Our target is the DNA binding domain-containing protein of the methylated-DNA-[protein]-cysteine S-methyltransferase family: MVLHTDFAGIKTGTTMYIGSPGTIANYISRIPMGEVRSIERMRNELARKNEAQATCPVTTAIYLKVVAEVALSDLAEGKSSAQVVPFWRVIEPNSKIAKKLSCDSQVIEHYRLLERADPA

And we start from this 63-residue minibinder: NFNFDFDESKVDGDLAKKLKELIEAKKNGDFKKFEKLFDEIEDEFAEQGISMSFLLEILDKEV

Here is the predicted structure of the unmutated complex.
Amino acid sequence: MVLHTDFAGIKTGTTMYIGSPGTIANYISRIPMGEVRSIERMRNELARKNEAQATCPVTTAIYLKVVAEVALSDLAEGKSSAQVVPFWRVIEPNSKIAKKLSCDSQVIEHYRLLERADPA
Amino acid sequence: NFNFDFDESKVDGDLAKKLKELIEAKKNGDFKKFEKLFDEIEDEFAEQGISMSFLLEILDKEV
């Protein structure tokens, strides 16, 4: 998509990648256990992979939230951390998006610590 | 019915209308409207106990 007006700090004439929740989930699932990626790095890598200059910050945040809530629901149903999209590898503890999730504020930190303690 | 192919039996008529508006806002690049509709839909899903997996499926669809 090529922007015809400025949007969310992205200038007119910029090519902007609009993904899907599945695109976000696939990116996160490829992050190795024990590693993390910032949302900014994820957005830059998704833009590059799709030959775009930027990603949409609004849809990126929304899709990341949807992916995280599905993973949280799966965990609540008894799935292991190896069976869900590992959203803790992108979502920072105590971040704006983390505060909007339907989980305890320490859940992201918990899974990050577990992965560092057992990197296998 | 392009990007509106979802199981309408899982939602009431008002929520179905909001979901169709959400899909249309994405198609049109109206991300301000998309964000507002998403917030309203998420609240309704929580109130009605509807799975976020259903919303993920809707947002993943391409026609």
């Amino acid at each position: 998509m090529v922007l015809h007006t400025d949007f969310a700090g992205i200038k007119t004439g910029t090519t902007m990648y609009i993904g899907s929740p599945g695109t976000i989930a696939n990116y996160i699932s490829r992050i190795p256990m024990g590693e993390v990626r910032s949302i900014e790095r994820m957005r830059n890598e998704l833009a590059r992979k799709n030959e775009a200059q930027a990603t949409c910050p609004v849809t990126t945040a929304i899709y990341l939230k949807v992916v995280a809530e599905v993973a949280l629901s799966d965990l609540a149903e008894g799935k292991s951390s190896a069976q869900v999209v590992p959203f803790w590898r992108v979502i920072e503890p105590n971040s704006k998006i983390a505060k909007k999730l339907s989980c305890d504020s320490q859940v992201i930190e918990h899974y990050r610590l577990l992965e560092r303690a057992d990197p296998a | 019915n392009f990007n509106f192919d979802f199981d309408e039996s899982k939602v009431d008529g008002d929520l179905a209308k909001k979901l169709k508006e959400l899909i249309e806002a994405k198609k049109n690049g109206d991300f301000k409207k998309f964000e507002k509709l998403f917030d309203e839909i998420e609240d309704e899903f929580a109130e009605q106990g509807i799975s976020m997996s259903f919303l993920l499926e809707i947002l993943d669809k391409e026609v």

Let's look at where they meet. The target offers a largely hydrophobic helical face, made of Val58, Thr59, Ile62, Tyr63, Val66 and Val70, with charged Lys65 and Glu69 alongside. Nearby are a pocket lined by its Met1, Phe7, Met16, Ile18 and Cys56, and the start of another helix, at Ser20, Pro21 and Gly22. The binder covers this site mainly with its second and third helices.

Everything I describe, structures and binding effects alike, is computed rather than measured. At each step, a script makes replacements in the best design so far, which I'll call the baseline.

## Step 1

We begin with M52W/L59T, in the binder's third helix. Met52 rests on target Val66 and Glu69, and Leu59 on target Pro21 and Tyr63. The predicted outcome is a loss of affinity. Tryptophan adds target Lys65 and Val70, but threonine lets go of Tyr63. That lost packing may outweigh the gain, though either replacement could be responsible. We keep the starting design.

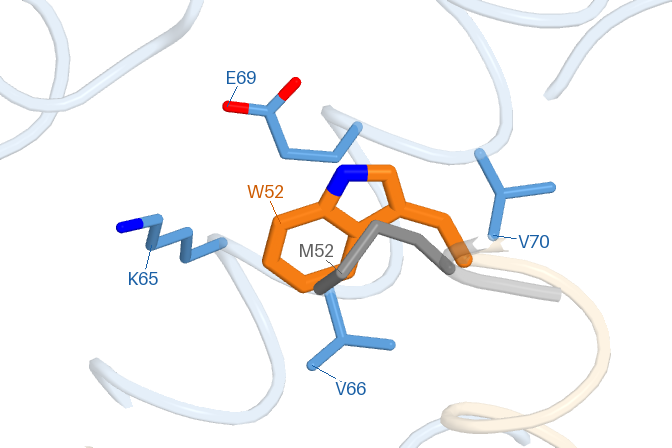
Here is M52W, old side chain in gray and new in orange, with target Lys65, Val66, Glu69 and Val70 in blue. The close-ups each come from a single predicted structure, whose polar contacts are dashed; the description keeps to bonds found in a majority of the models.

## Step 2

Next comes K26L/E42Y/L59M/D60Y. Lys26 hydrogen-bonds to target Tyr63, which Leu59 also touches. Glu42 forms a salt bridge with target Lys65, and Asp60 hydrogen-bonds to target Ser20 and the Gly22 backbone. For engagement of the target, the computed outcome is a large loss, and the baseline stays. The binder can't be placed reliably. One suspect is D60Y, since a carboxylate suits the exposed backbone amides where a helix begins.

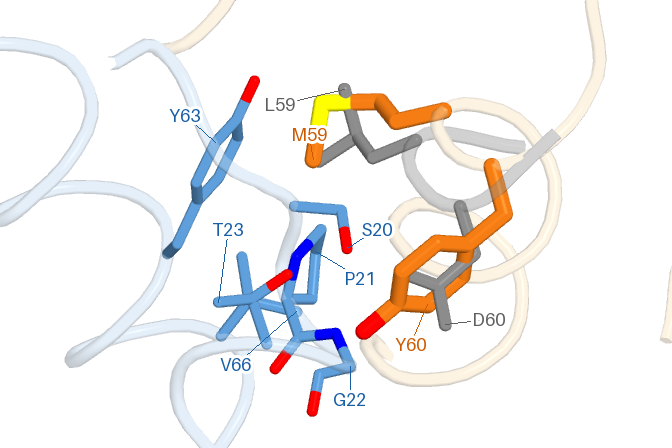
D60Y and L59M are overlaid on the earlier pose, near target Ser20, Pro21, Gly22 and Tyr63.

## Step 3

K26T/E35M/F38P/D60G changes the hydrogen-bonding Lys26 and Asp60, along with Glu35, which lies on target Val58 and Ile62, and Phe38, on target Ile62 and Val66. Judged against the baseline, the expected effect on binding is a sharp reduction, so we discard it. There's no trustworthy complex to inspect, but proline and glycine both tend to destabilize helices, and here both land in helices at the interface.

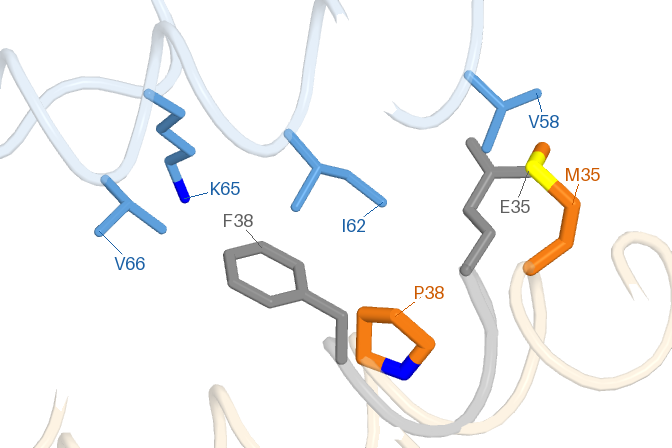
E35M and F38P appear on the earlier pose, with target Val58, Ile62, Lys65 and Val66.

## Step 4

Now take F31H/L56V. Phe31 sits in the target's pocket, among Met1, Phe7, Met16, Ile18, Cys56, Val58 and Thr59. Leu56 touches target Pro21, Val66 and Val70. With these in place, predicted binding falls steeply. Histidine only grazes target Val58, and valine no longer reaches Val70. Probably the smaller, polar ring suits that greasy pocket poorly, though the shorter valine may contribute. Neither is kept.

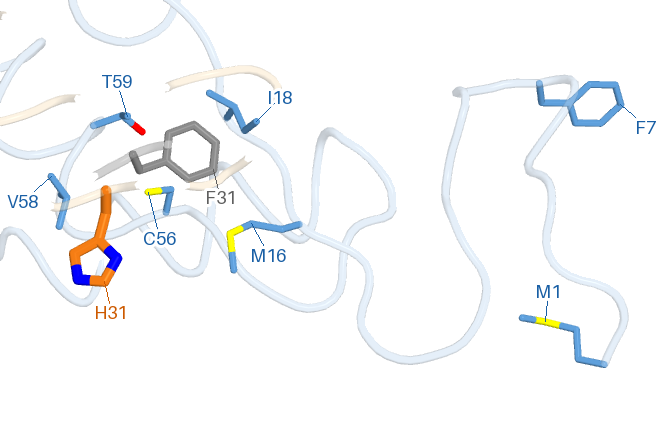
F31H is shown with target Met1, Phe7, Met16, Ile18, Cys56, Val58 and Thr59.

## Step 5

G29I/F31V/F34W/M52F changes the pocket residue Phe31 again. Of the others, Gly29, in a loop, brushes target Met1; Phe34 lies on target Thr59, Ile62 and Tyr63; and Met52 meets target Val66 and Glu69. The prediction is a large loss of affinity, so the baseline holds. No dependable arrangement emerges. Valine may underfill the pocket while tryptophan crowds the face beside it, but we can't separate these effects.

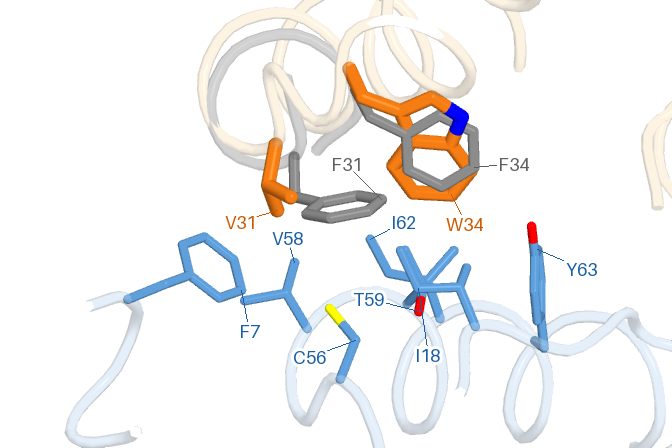
We see F31V and F34W with target Phe7, Ile18, Thr59, Ile62 and Tyr63.

## Step 6

In F31H/E35K/L56F/L59Y, we replace Phe31 in the pocket, Glu35 on target Val58 and Ile62, and both binder leucines that touch target Pro21. Modelled engagement of the target comes out far poorer, and we carry nothing forward. The binder's position is too uncertain to read contacts from. Histidine at 31 is shared with step 4, which makes it a suspect and leaves the other replacements unjudged.

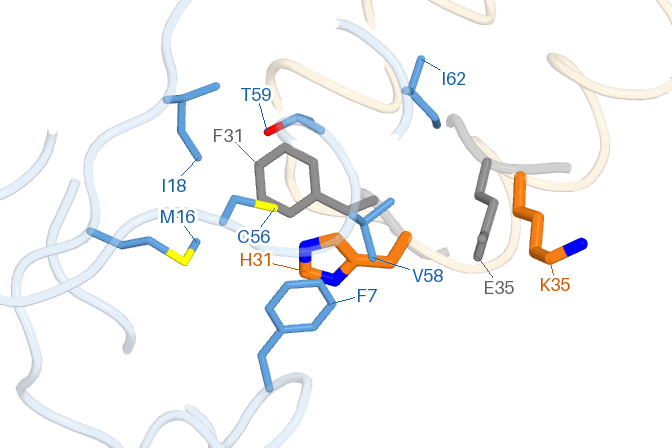
F31H and E35K are laid onto the earlier pose, beside target Phe7, Met16, Ile18, Val58 and Ile62.

## Step 7

Consider K26A/A46G/Q48N/L56T. Lys26 leans on target Ile18 and Tyr63, and Leu56 on target Pro21, Val66 and Val70, while Ala46 and Gln48 make no lasting contact. Relative to the baseline, the computed effect is a large reduction in binding, with no convincing placement. My guess is that threonine is too small and polar for that patch, and glycine may also loosen the second helix. The baseline stands.

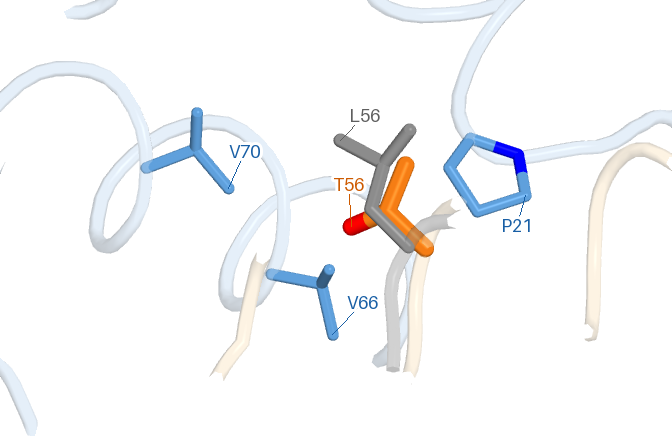
L56T is drawn with target Pro21, Val66 and Val70.

## Step 8

K26I/F31T/E35F/L59M replaces Lys26 and Leu59, both on target Tyr63, plus Phe31 in the pocket and Glu35 on target Val58 and Ile62. With this set in place, expected binding drops sharply, and we leave it behind. The model can't settle on a complex. Every variant so far that gives up Phe31 fares badly, which suggests the ring matters, although it never changes alone.

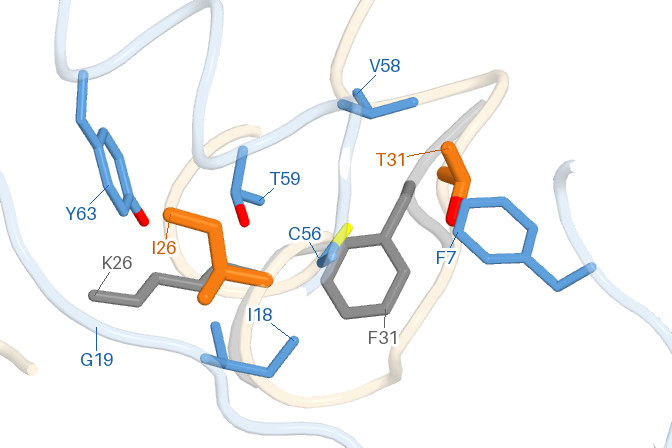
F31T and K26I are superimposed on the earlier pose, with target Phe7, Ile18, Gly19, Thr59 and Tyr63.

## Step 9

Now we try F34L/L56R. Phe34 covers target Thr59, Ile62 and Tyr63, and Leu56 covers target Pro21, Val66 and Val70. The predicted outcome is a severe loss of affinity, so the starting design remains our baseline. Without a reliable structure, I can only infer that burying arginine's charge among hydrophobic residues is costly, and that leucine covers less surface than the ring it replaces.

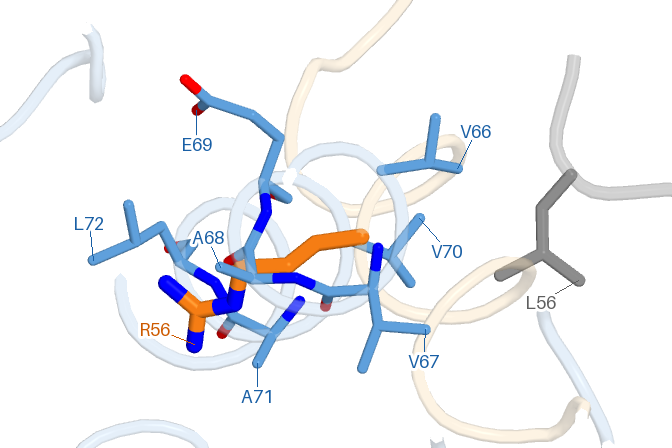
L56R is placed on the earlier pose, beside the target stretch from Val66 to Leu72.

## Step 10

S53R/L56F changes the third helix, where Ser53 just brushes target Val70, and Leu56 sits on target Pro21, Val66 and Val70. For engagement of the target, the computed outcome is an improvement, and this becomes the baseline.

Phe56 keeps leucine's partners and adds target Gly22, Ala25 and Val67. Arg53 lies along target Val70 and forms a salt bridge with Asp74, despite the target's Lys79 nearby. Fuller hydrophobic packing and the new charge pair could both be helping.

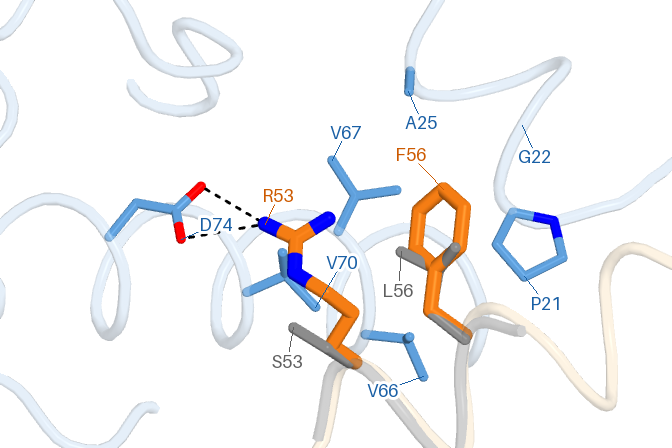
L56F and S53R appear with target Pro21, Gly22, Ala25, Val66, Val67, Val70 and Asp74.

## Step 11

From there we make E42W/L59W. Glu42 pairs with target Lys65, and Leu59 touches target Pro21 and Tyr63. Against the new baseline, the predicted effect on binding is a large reduction, so neither stays. Trp42 meets target Lys65 and Glu69, without a salt bridge. Trp59 spreads onto target Ile62 and Val66, while binder Phe34 loses target Tyr63. The extra bulk may be crowding an already filled interface.

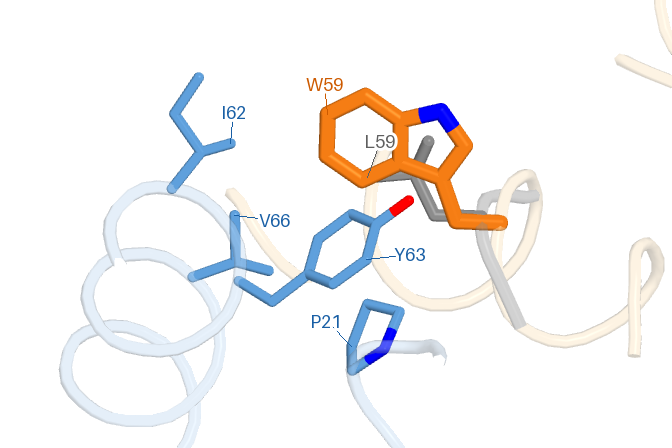
Here is L59W with target Pro21, Ile62, Tyr63 and Val66.

## Step 12

F34L/L59H replaces Phe34, on target Thr59, Ile62 and Tyr63, and Leu59, on target Pro21 and Tyr63. With the pair in place, modelled binding falls a long way. Leu34 holds only target Ile62, which binder Glu35 now loses. Histidine keeps Leu59's partners but is more polar. Thinner hydrophobic cover is a plausible cause, and would fit F34L in step 9 too. We keep the baseline.

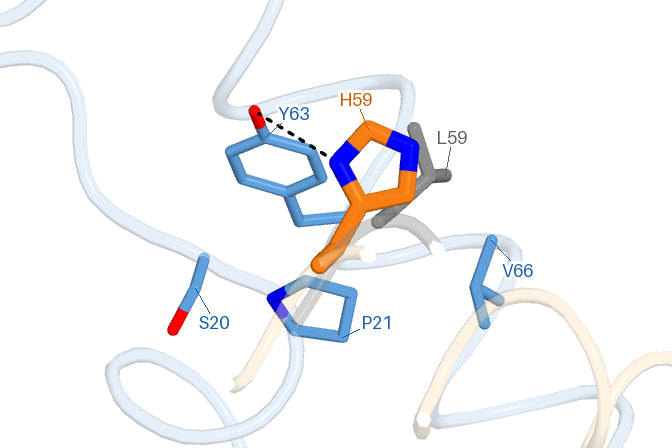
L59H is shown beside target Ser20, Pro21, Tyr63 and Val66.

## Step 13

Next is N28Y/F34K/F38L/E62Q. Phe34 and Phe38 flank target Ile62, whereas Asn28 only skims target Met1, and Glu62 skims target Gly19 and Ser20. The prediction is a large loss of affinity, and we set the variant aside. No credible pose comes back. The likeliest trouble is losing both rings from the hydrophobic face and putting a charge in place of one.

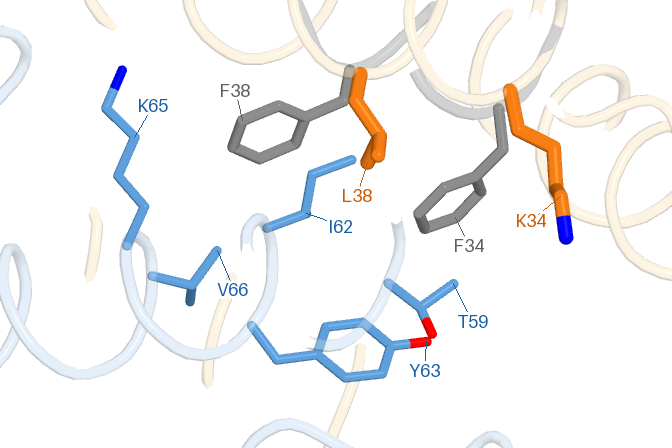
F34K and F38L are overlaid on the earlier pose, with target Thr59, Ile62, Tyr63, Lys65 and Val66.

## Step 14

In F2Y/E42L/D60Q/V63Q, Phe2 has no stable target partner, and Val63 grazes target Gly19. Glu42 pairs with target Lys65, and Asp60 bonds to target Ser20 and Gly22. Computed engagement of the target is essentially unchanged, so the baseline stays.

Gln60 preserves both hydrogen bonds and touches target Pro21, while the other new side chains make no lasting contact. Some packing shifts elsewhere, too. The salt bridge at 42 seems dispensable, unless another change offsets its loss.

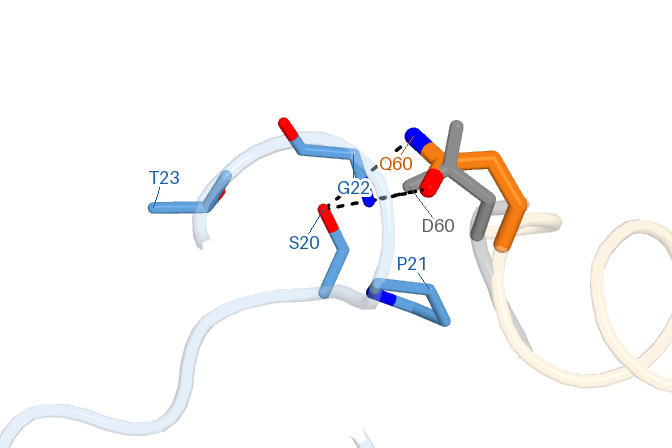
D60Q is drawn with target Ser20, Pro21, Gly22 and Thr23.

## Step 15

Now consider F56W/D60L. Phe56 fills the patch around target Pro21, Val66 and Val70, and Asp60 bonds to target Ser20 and the Gly22 backbone. Judged against the baseline, the expected effect on binding is a reduction, and we drop the pair. Tryptophan reaches the same residues as phenylalanine, leucine loses both hydrogen bonds, and binder Phe34 slips off target Tyr63. Those missing bonds are the simplest explanation, though tryptophan's size may matter.

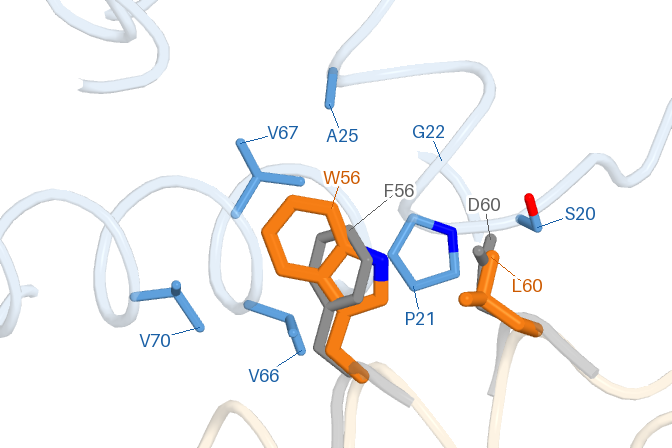
We see F56W and D60L with target Ser20, Pro21, Gly22, Val66 and Val70.

## Step 16

K26L/E35A/L55M/D60E involves all three binder helices. In this baseline, Lys26 touches target Ile18 and hydrogen-bonds to Tyr63 and the Gly19 backbone. Glu35 rests on target Val58 and Ile62, Leu55 has no regular partner, and Asp60 bonds to target Ser20 and Gly22. With these replacements, predicted binding rises, and all four join the baseline.

Glu60 keeps both hydrogen bonds, while Leu26, Ala35 and Met55 touch the target only lightly. Binder Arg53 gains a salt bridge to target Glu77, although Phe34 and Phe56 shed some packing. The added bridge may help, but the contacts explain this gain only partly.

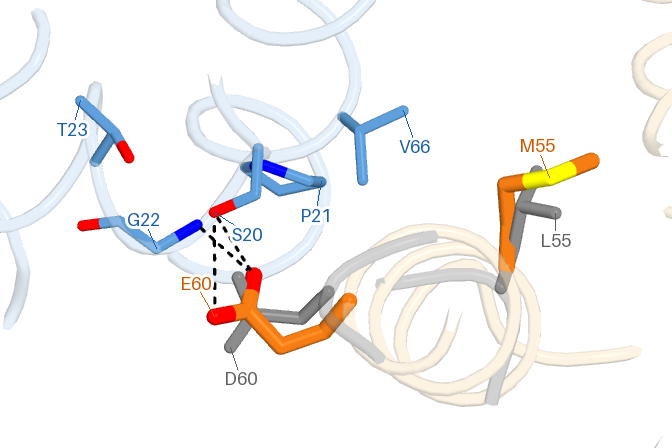
D60E and L55M appear with target Ser20, Pro21, Gly22, Thr23 and Val66.

## Step 17

E24L/K27R sits in the binder's first helix, where neither Glu24 nor Lys27 consistently touches the target. The predicted outcome is a gain of affinity, so we carry both forward. The new side chains have no steady target partner either, and the only added contact is binder Val63 against target Ser20. That hardly explains the result, which may be indirect.

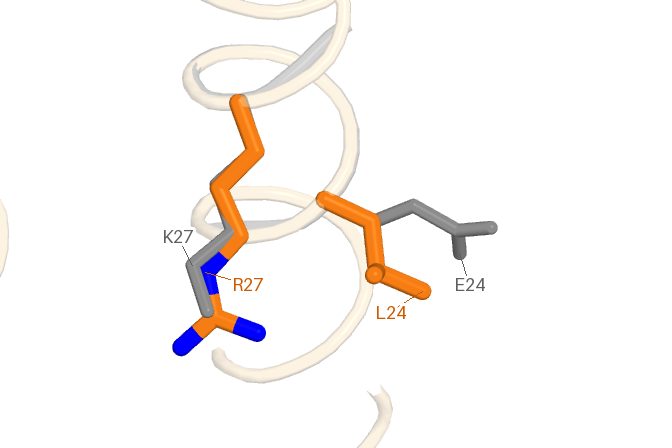
K27R and E24L are shown with no target residue near enough to draw.

## Step 18

R53D/F56Y replaces Arg53, which lies on target Val70 and pairs with Asp74 and Glu77, and Phe56, on target Pro21, Val66 and Val70. For engagement of the target, the modelled outcome is a large loss, and the baseline holds. The binder adopts a different pose, with Asp53 on target Met1 and Tyr56 against target Met1, Met16, Ile18 and Cys56. Repulsion from the acidic pair, a hydroxyl on a hydrophobic patch, or both may disfavor the old arrangement.

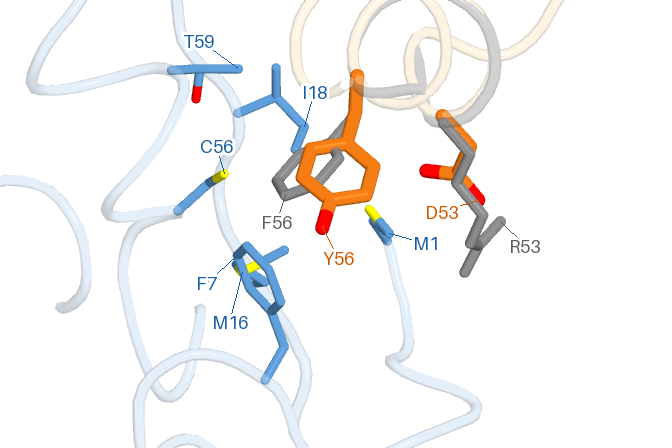
F56Y and R53D appear with the old binder laid onto the new pose, near target Met1, Met16, Ile18 and Cys56.

## What this target wants

Our best design comes from step 17. It carries E24L/K26L/K27R/E35A/S53R/L55M/L56F/D60E and is predicted to bind far better than the start, with a confidently modelled interface.

Here is its sequence: NFNFDFDESKVDGDLAKKLKELILALRNGDFKKFAKLFDEIEDEFAEQGISMRFMFEILEKEV

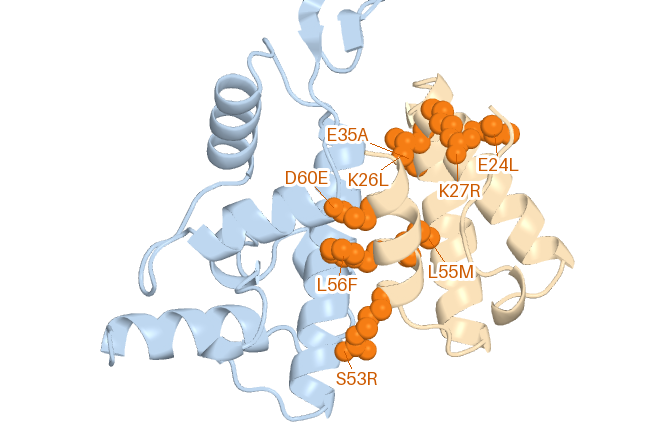
The whole final complex has the target in pale blue, the binder in pale orange, and side chains that differ from the start as orange spheres.

So what should you take away? Replacements always come in groups here, so each preference is an inference. The predictions favor an aromatic core on the binder: Phe31 in the target's pocket, Phe34 and Phe38 around target Ile62, and Phe56 on target Pro21, Val66 and Val70. Beside these, they favor a medium-sized hydrophobic residue, Leu59, against target Pro21 and Tyr63.

At the edges, they favor matched polar groups: arginine at binder position 53, facing target Asp74 and Glu77, and a hydrogen-bond acceptor at 60, facing target Ser20 and the Gly22 backbone. Aspartate, glutamine and glutamate all make those bonds. The original contacts at binder positions 26, 35 and 42 look more negotiable.

And the predictions lean against shrinking the core rings, putting polar or charged groups on the hydrophobic face, crowding position 59, reversing the charge at 53, or introducing proline or glycine into the binding helices.